# Reading the interface of a minibinder against a DUF2249 protein

The starting design is a helical minibinder of 83 residues that lays its second and third helices against a DUF2249 domain-containing protein from Pleomorphomonas. All the structures and binding outcomes described here come from computational prediction, and none has been measured.

Target sequence: MTDTATRDLELDVRGLPCVNRRAIIFGSFDRLADGESLVVINDHEPVGLRGHFEDIVPGRYRWEALPRTDEAFRVRITRAAFDPELAREGAAALAALARHSCDH

Starting binder: NKLSKKEIEKEFNKKEEESKELVDLMLKEGIISKALASIYSEFIESAAKQFKSMNDEEKEEQLILISQFNEHLISHYEEKKSQ

A model of the two together, with the target as the first chain:
Amino acid sequence: MTDTATRDLELDVRGLPCVNRRAIIFGSFDRLADGESLVVINDHEPVGLRGHFEDIVPGRYRWEALPRTDEAFRVRITRAAFDPELAREGAAALAALARHSCDH
Amino acid sequence: NKLSKKEIEKEFNKKEEESKELVDLMLKEGIISKALASIYSEFIESAAKQFKSMNDEEKEEQLILISQFNEHLISHYEEKKSQ
Repeated sequence: MTDTATRDLELDVRGLPCVNRRAIIFGSFDRLADGESLVVINDHEPVGLRGHFEDIVPGRYRWEALPRTDEAFRVRITRAAFDPELAREGAAALAALARHSCDH
Repeated sequence: NKLSKKEIEKEFNKKEEESKELVDLMLKEGIISKALASIYSEFIESAAKQFKSMNDEEKEEQLILISQFNEHLISHYEEKKSQ
């Protein structure tokens, strides 16, 4: 309920190639201190991005979907020290998305 | 005022090499993980590969892109060194 002076860096990656998105997002994530966040603005639901986070930093990030529009999918990603609950959440989220997709 | 085609190519190659060297340095110093170094290297390789097939206007834009990436790497390195 506090009015937090936002520490969130906004990264609008809409229209960028995947290699560019990964470099910007993960470079910026690595510069975060624990507890700091960034917001990614994507042109589609960022299923692939979460997969990359699970590949690279399982259990070391928090993922919060923000209110979205037709043109902007927003997610807040917070850096964290390793937390087994966050690791389970990330694995479960990917498993749920895989069940919705027929493609591997 | 505008760089010639040869000057753009020379500057691109210089930024590409500087970026590669900086990624290697950051990895050796433990500033970035192996995974992040791979992500950065993949970007550099992709940018360089695409540069070869671009027209002159696109090459100018790609030079700006690699230069901005190089500045990002410098900022990342300096930020980590000051902590």

The site is mostly a helical stretch of the target, from Val19 to Arg31. On the binder's second helix, Ala35 meets target Ile56, while Leu36, Ile39, Tyr40 and Phe43 cover the surface around target Asn20, Ala23, Phe26 and Gly27. Binder Glu42 forms a salt bridge with target Arg22. The third helix is more polar where it meets the target, with His72, His76, Glu79 and Lys80 gathered around target Asp30 and Arg31.

## Step 1: E79G

Glu79, on the binder's third helix, lies against target Arg31 and forms a salt bridge with it. The binder bearing E79G is predicted to engage the target far less tightly than the running best, which is the starting design.

The variant cannot be placed on the target with confidence. Glycine removes the charge pair and tends to destabilize a helix, and either could be responsible. Glu79 stays.

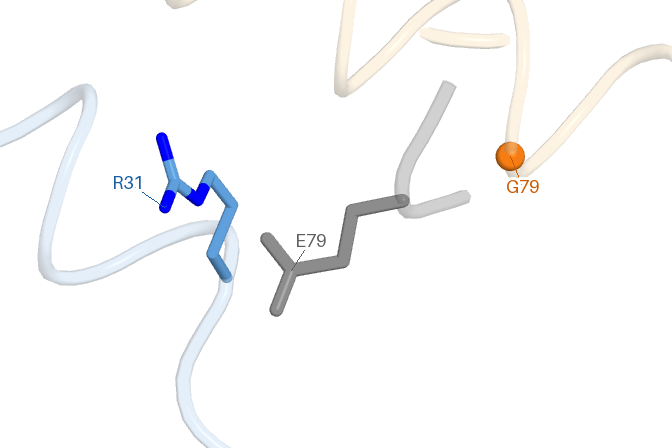
E79G beside target Arg31, with the old side chain in gray, the new one in orange and the target's residues in blue. Each close-up shows one of several predicted models, with close polar atoms joined by dashes; the text counts only contacts that most of the models share.

## Step 2: H76Y

Binder His76, a turn earlier, hydrogen-bonds to target Asp30 and rests against both Asp30 and Arg31. H76Y likely makes a far poorer binder than the running best, according to the prediction.

No reliable binding arrangement emerges. Tyrosine is longer and carries its polar group at the far end of the ring, so it probably cannot reproduce the histidine's geometry. The change is dropped.

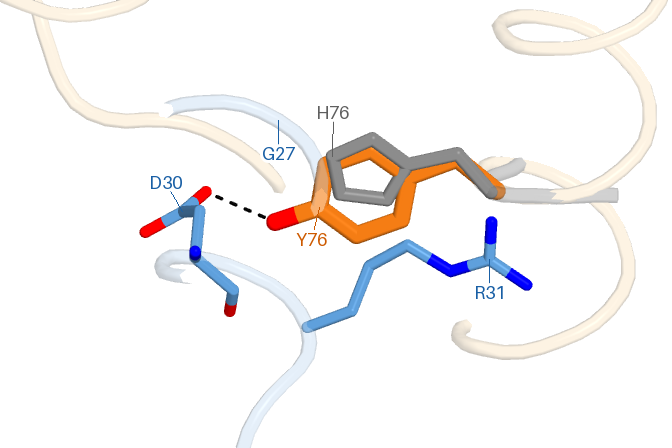
H76Y with target Gly27, Asp30 and Arg31.

## Step 3: L65M

Leu65, on the binder's third helix, only grazes target Asn20. With L65M in place, the binder is expected to roughly match the running best.

Methionine makes the same glancing contact. The salt bridge from binder Glu42 to target Arg22 disappears without an evident cost. Position 65 seems peripheral enough here to take either hydrophobic side chain, and leucine is kept.

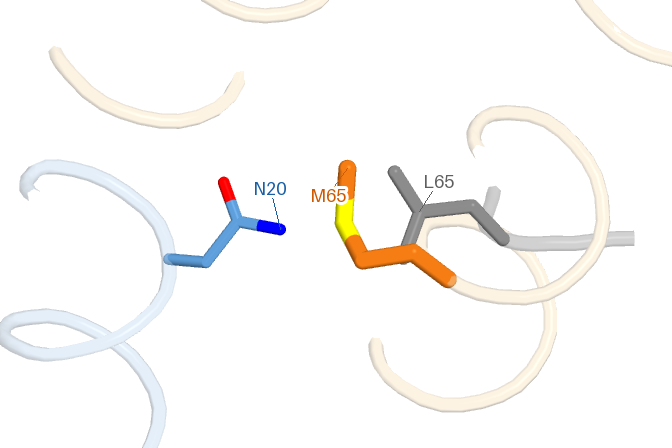
L65M near target Asn20.

## Step 4: H72F

His72, on the third helix, sits over target Gly27 and hydrogen-bonds to target Arg31. The binder is altered by H72F, and its predicted grip is thereby greatly tightened.

Phe72 still covers Gly27 but gives up the hydrogen bond, and binder Tyr40 gains contact with target Ala23. A glycine leaves a flat, exposed patch on a helix, and a nonpolar ring of this size probably covers it better than histidine, which is costlier to strip of water. H72F is carried forward in the new running best.

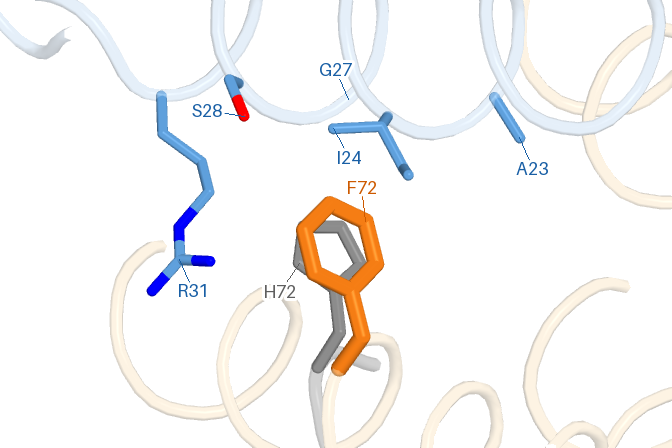
H72F among target Ala23, Ile24, Gly27, Ser28 and Arg31.

## Step 5: A35S

Ala35, on the binder's second helix, touches target Ile56. Our model suggests that A35S has little effect on recognition of the target.

Serine keeps that contact, and binder Phe69 now reaches target Ala23. A small side chain seems to serve here with or without a hydroxyl. The running best retains alanine.

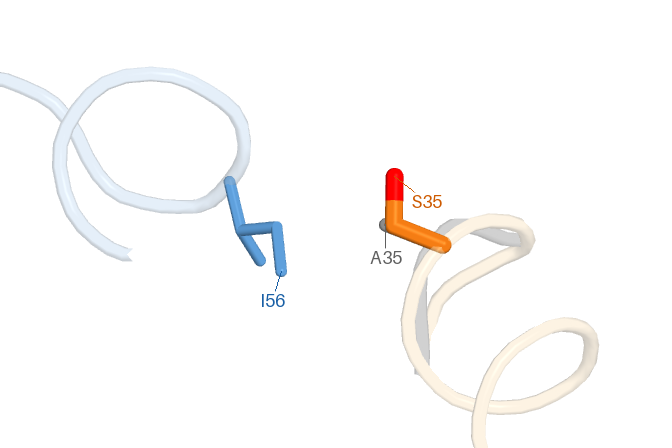
A35S next to target Ile56.

## Step 6: K80E

Lys80, near the end of the binder's third helix, leans on target Asp30, pairs with its charge and hydrogen-bonds to its backbone. It also lies near the like charge of target Arg79. In the prediction, K80E appears severely detrimental to binding.

The variant has no trustworthy placement. Although glutamate might suit target Arg79, it would face the negative charge of Asp30, which suggests that Asp30 is the partner that matters more. Lys80 stays.

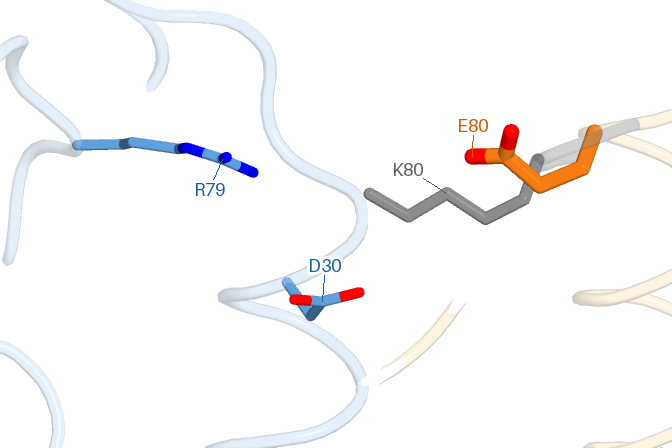
K80E laid onto the earlier design's pose, with target Asp30 and Arg79.

## Step 7: H76K

This change replaces the binder histidine that hydrogen-bonds to target Asp30 and lies against target Arg31. The binder bearing H76K is computed to engage the target much less tightly than the running best does.

How it would dock is left uncertain. Lysine could in principle pair with Asp30, but it would bring a flexible, positively charged chain up to Arg31, where a compact ring presumably fits better. The change is discarded.

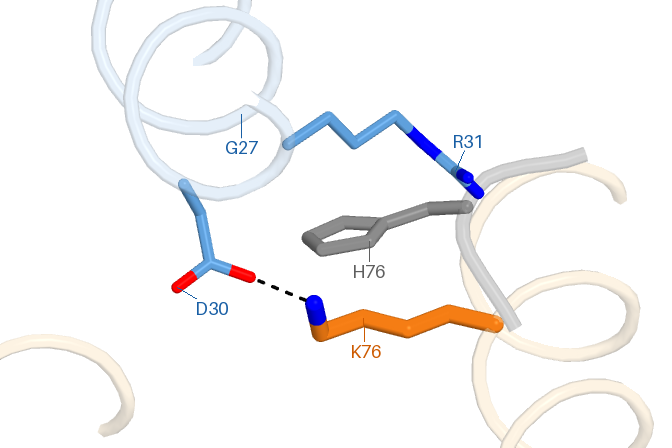
H76K with target Gly27, Asp30 and Arg31.

## Step 8: E79R

Binder Glu79 supplies the negative half of a salt bridge with target Arg31. With E79R, the prediction is for a poorer binder than the running best.

The new arginine still lies along Arg31 and hydrogen-bonds to its backbone, but like charges are now neighbors. The backbone bond probably cannot make up for turning attraction into repulsion. Taken with the glycine result, this argues for both the reach and the charge of glutamate, which is retained.

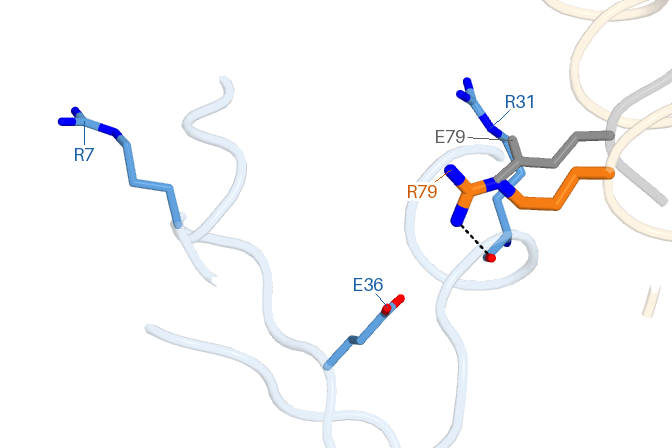
E79R with target Arg7, Arg31 and Glu36.

## Step 9: F43Q

Phe43, on the binder's second helix, rests on target Asn20 and Ala23. With F43Q in place, the binder is predicted to underperform the running best.

Glutamine keeps those contacts and adds hydrogen bonds to the side chain and backbone of Asn20. Binder Phe69 and Phe72 pick up target Ala23 and Ile24, respectively, while binder Lys80 loses its packing against target Asp30. The new hydrogen bonds may simply fail to repay the cost of burying a polar amide. The change is not kept.

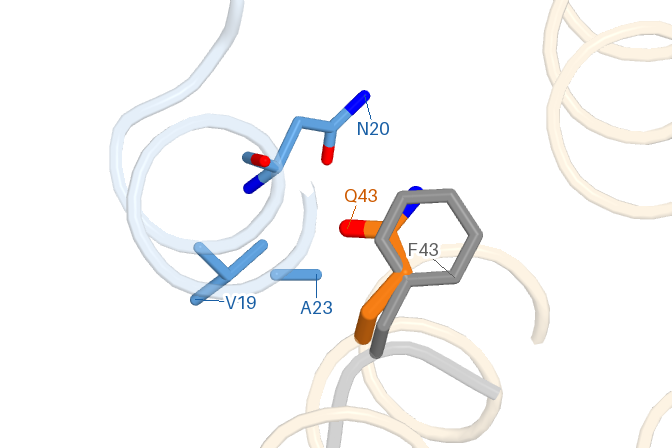
F43Q with target Val19, Asn20 and Ala23.

## Step 10: H76Y

Binder His76 still sits against target Asp30 and Arg31, now with Phe72 a turn away. When this binder is altered by H76Y, its modelled grip is greatly loosened.

As before, no dependable complex results. Tyrosine fares badly with either histidine or phenylalanine at binder position 72, so the problem is probably local to position 76. Histidine remains.

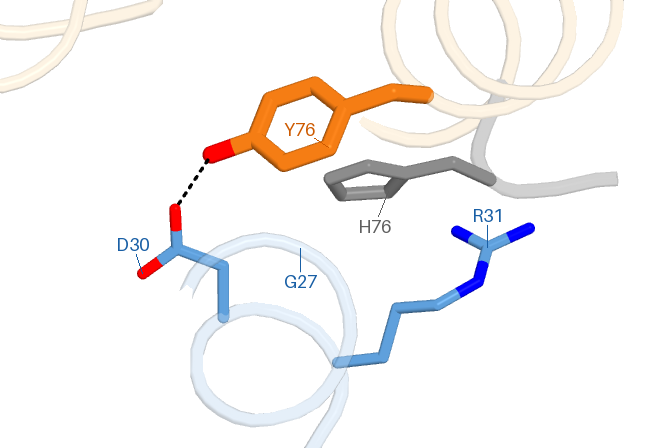
H76Y beside target Gly27, Asp30 and Arg31.

## Step 11: S46L

Ser46, on the binder's second helix, scarcely reaches target Val19. Our model suggests that S46L strongly hinders recognition of the target.

Leucine does settle against Val19, as does binder Phe43, and binder Phe69 meets target Ala23. These added contacts do not explain the loss. Crowding at this end of the interface is possible, but that is a guess. Ser46 stays.

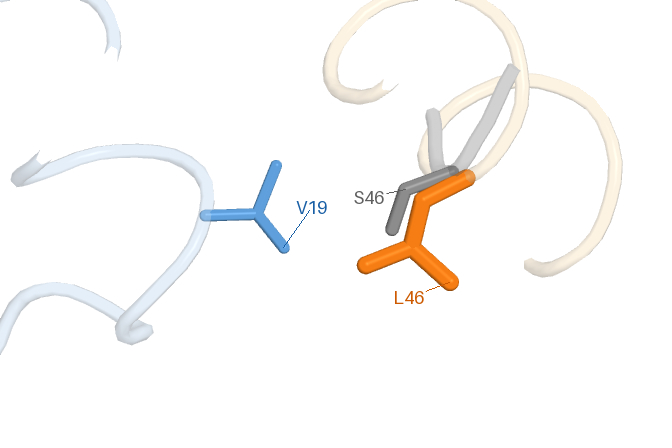
S46L next to target Val19.

## Step 12: S75D

Ser75, on the binder's third helix, hydrogen-bonds to target Arg31. S75D appears largely inconsequential for predicted binding.

Aspartate only brushes Arg31 and forms no salt bridge, while binder Glu79 loses its packing against that arginine. An extra negative charge seems to add little without the geometry to pair it. The running best is unchanged.

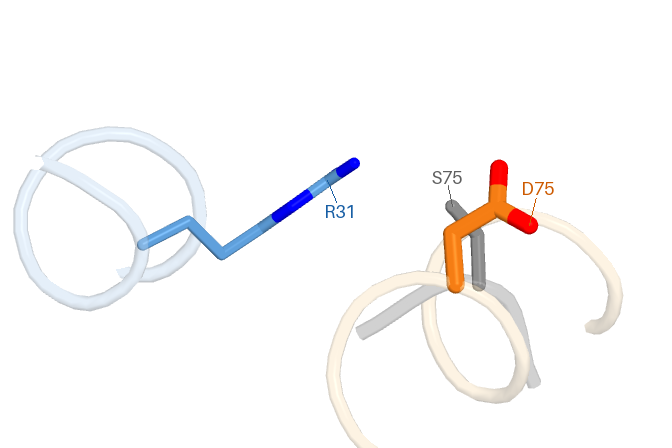
S75D near target Arg31.

## Step 13: H76A

Here the ring of binder His76, which contacts target Asp30 and Arg31, is cut back to a methyl group. The binder bearing H76A is expected to engage the target far less tightly than the running best does.

Alanine loses Asp30 and hardly reaches Arg31. Packing is also lost between binder Leu36 and target Gly27, binder Tyr40 and target Ala23, and binder Glu79 and target Arg31. Since larger, charged and smaller replacements all do badly, histidine probably supplies a particular shape and hydrogen bond that help seat both helices. It is kept.

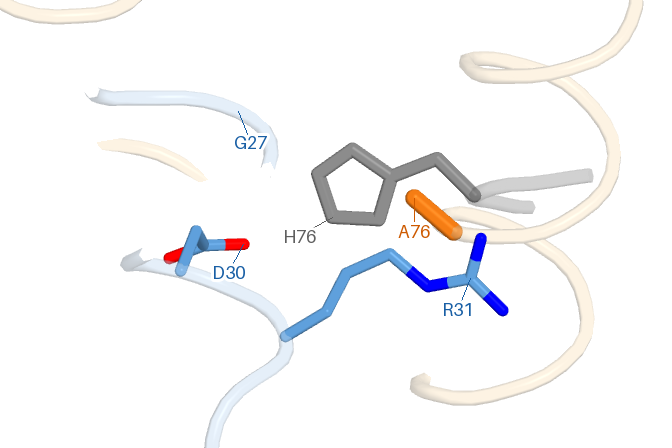
H76A with target Gly27, Asp30 and Arg31.

## Step 14: F43V

Binder Phe43 lays a large ring across target Asn20 and Ala23. By prediction, F43V likely gives a better binder than the running best.

Valine contacts target Val19 and Asn20. On the binder's third helix, Leu65 gains target Pro17, Phe69 gains target Ala23 and Phe72 gains target Ile24. A smaller residue may let that helix settle closer. Glutamine also brought the Ala23 and Ile24 contacts, however, so valine's compact, nonpolar character probably matters too. F43V joins H72F in the running best.

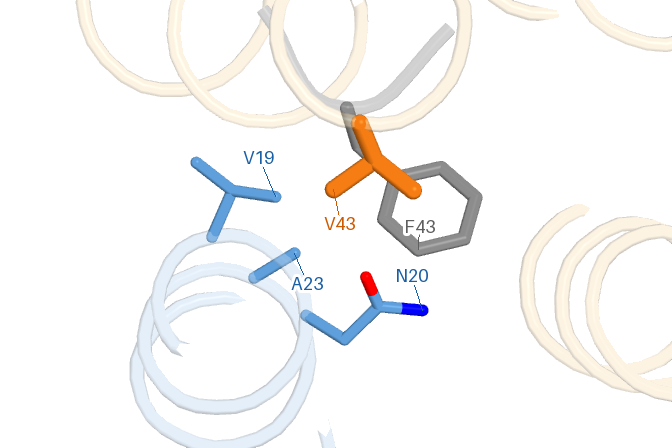
F43V with target Val19, Asn20 and Ala23.

## Step 15: L36V

Leu36, on the binder's second helix, spans target Phe26, Gly27 and Asp30. With L36V in place, the binder is computed to underperform the running best.

Valine keeps only Asp30. Being shorter and branched close to the backbone, it apparently lacks the reach to cover Phe26 and Gly27. Leucine stays.

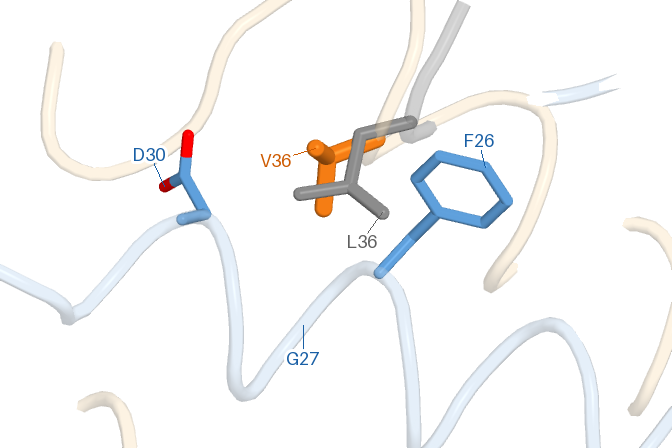
L36V with target Phe26, Gly27 and Asp30.

## Step 16: F69M

Phe69, on the third helix, now rests on target Ala23. The binder is altered by F69M, and its predicted grip stays about as it was.

Methionine touches both Ala23 and the neighboring Ile24. The position seems to need hydrophobic cover more than it needs a ring. With no clear gain, Phe69 is retained.

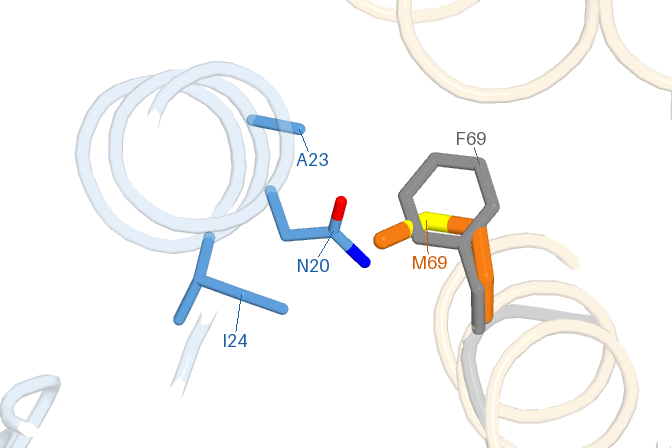
F69M with target Asn20, Ala23 and Ile24.

## Step 17: S75D

In the binder that now carries Val43, Ser75 still hydrogen-bonds to target Arg31. Our model suggests that S75D leaves recognition of the target essentially unaffected.

Aspartate again makes only marginal contact with Arg31. The same result in both backgrounds suggests that the serine's hydrogen bond is worth little, or that a nearby negative charge roughly compensates for it. Serine remains.

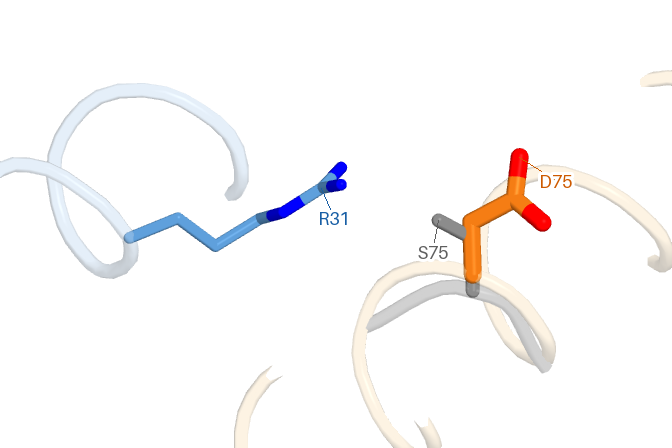
S75D beside target Arg31.

## Step 18: I31H

Binder Ile31 lies in a loop, just within reach of target Asp30. I31H appears to make little difference to computed binding.

Histidine has equally faint contact with Asp30, so the position is probably too far out on the rim to matter much. The change is not carried forward.

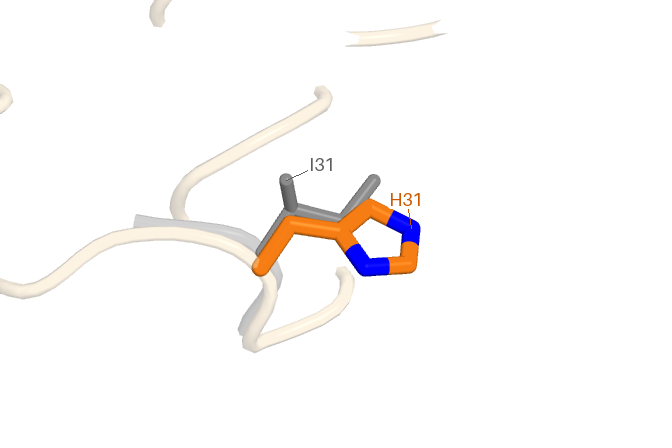
I31H in the binder, with no target residue close enough to be drawn.

## Step 19: F72W

Binder Phe72 covers target Ile24 and Gly27. The binder bearing F72W is predicted to engage the target less tightly than the running best does.

Tryptophan keeps those contacts and extends to target Ser28, but binder Leu65 loses target Pro17 and binder Phe69 loses target Ala23. The larger ring may prop the earlier part of the third helix away from the surface. Phe72 stays.

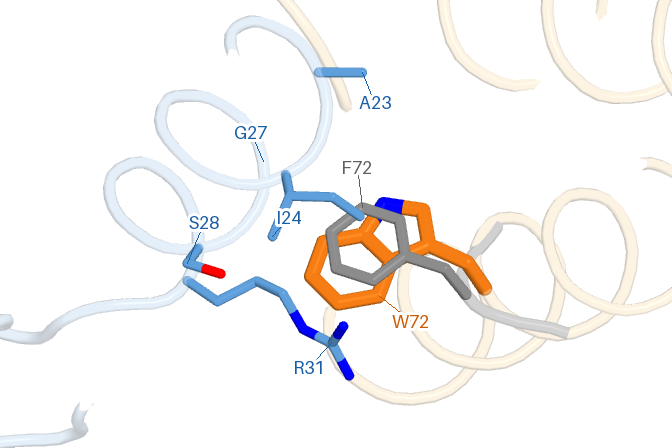
F72W among target Ala23, Ile24, Gly27, Ser28 and Arg31.

## The final design

The best design of the run carries F43V/H72F and is predicted to bind far better than the starting design, with a confidently modelled interface.

Final binder: NKLSKKEIEKEFNKKEEESKELVDLMLKEGIISKALASIYSEVIESAAKQFKSMNDEEKEEQLILISQFNEFLISHYEEKKSQ

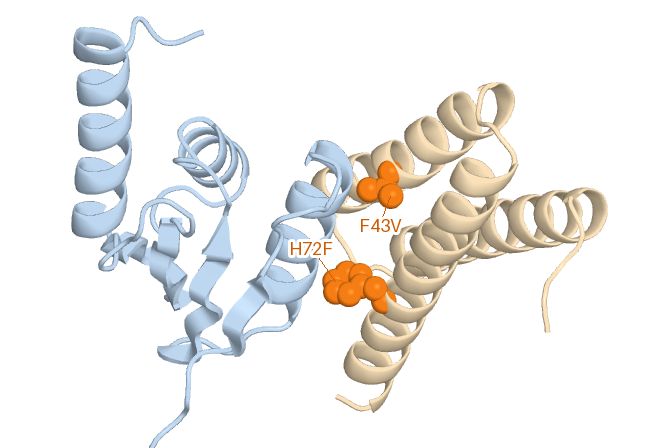
The whole final complex, with the target in pale blue, the binder in pale orange and the side chains changed by F43V/H72F as orange spheres.

## What this target wants from a binder

The predictions favor nonpolar cover of the right size over the target surface from Pro17 to Gly27. On the binder, that means phenylalanine over histidine or tryptophan at position 72, the reach of leucine at 36, and compact valine over phenylalanine or glutamine at 43. Position 69 accepts phenylalanine or methionine. Binder Ile39, Tyr40 and Glu42 also line the interface, but they were never changed, so their preferences are unknown.

Around target Asp30 and Arg31, the predictions favor specific polar partners on the binder: histidine at 76, glutamate at 79 to pair with Arg31, and lysine at 80 to pair with Asp30. Every replacement tried at these positions lowers predicted binding, most of them severely. Binder positions 31, 35, 65 and 75 tolerate the alternatives tried, without benefit.

The changes to avoid, on these predictions, are reversing the binder's charge at 79 or 80, putting glycine at 79, replacing His76, and enlarging Ser46 to leucine. Added contacts alone are a poor guide, since F43Q, S46L and F72W each make new ones and are all predicted to bind less well.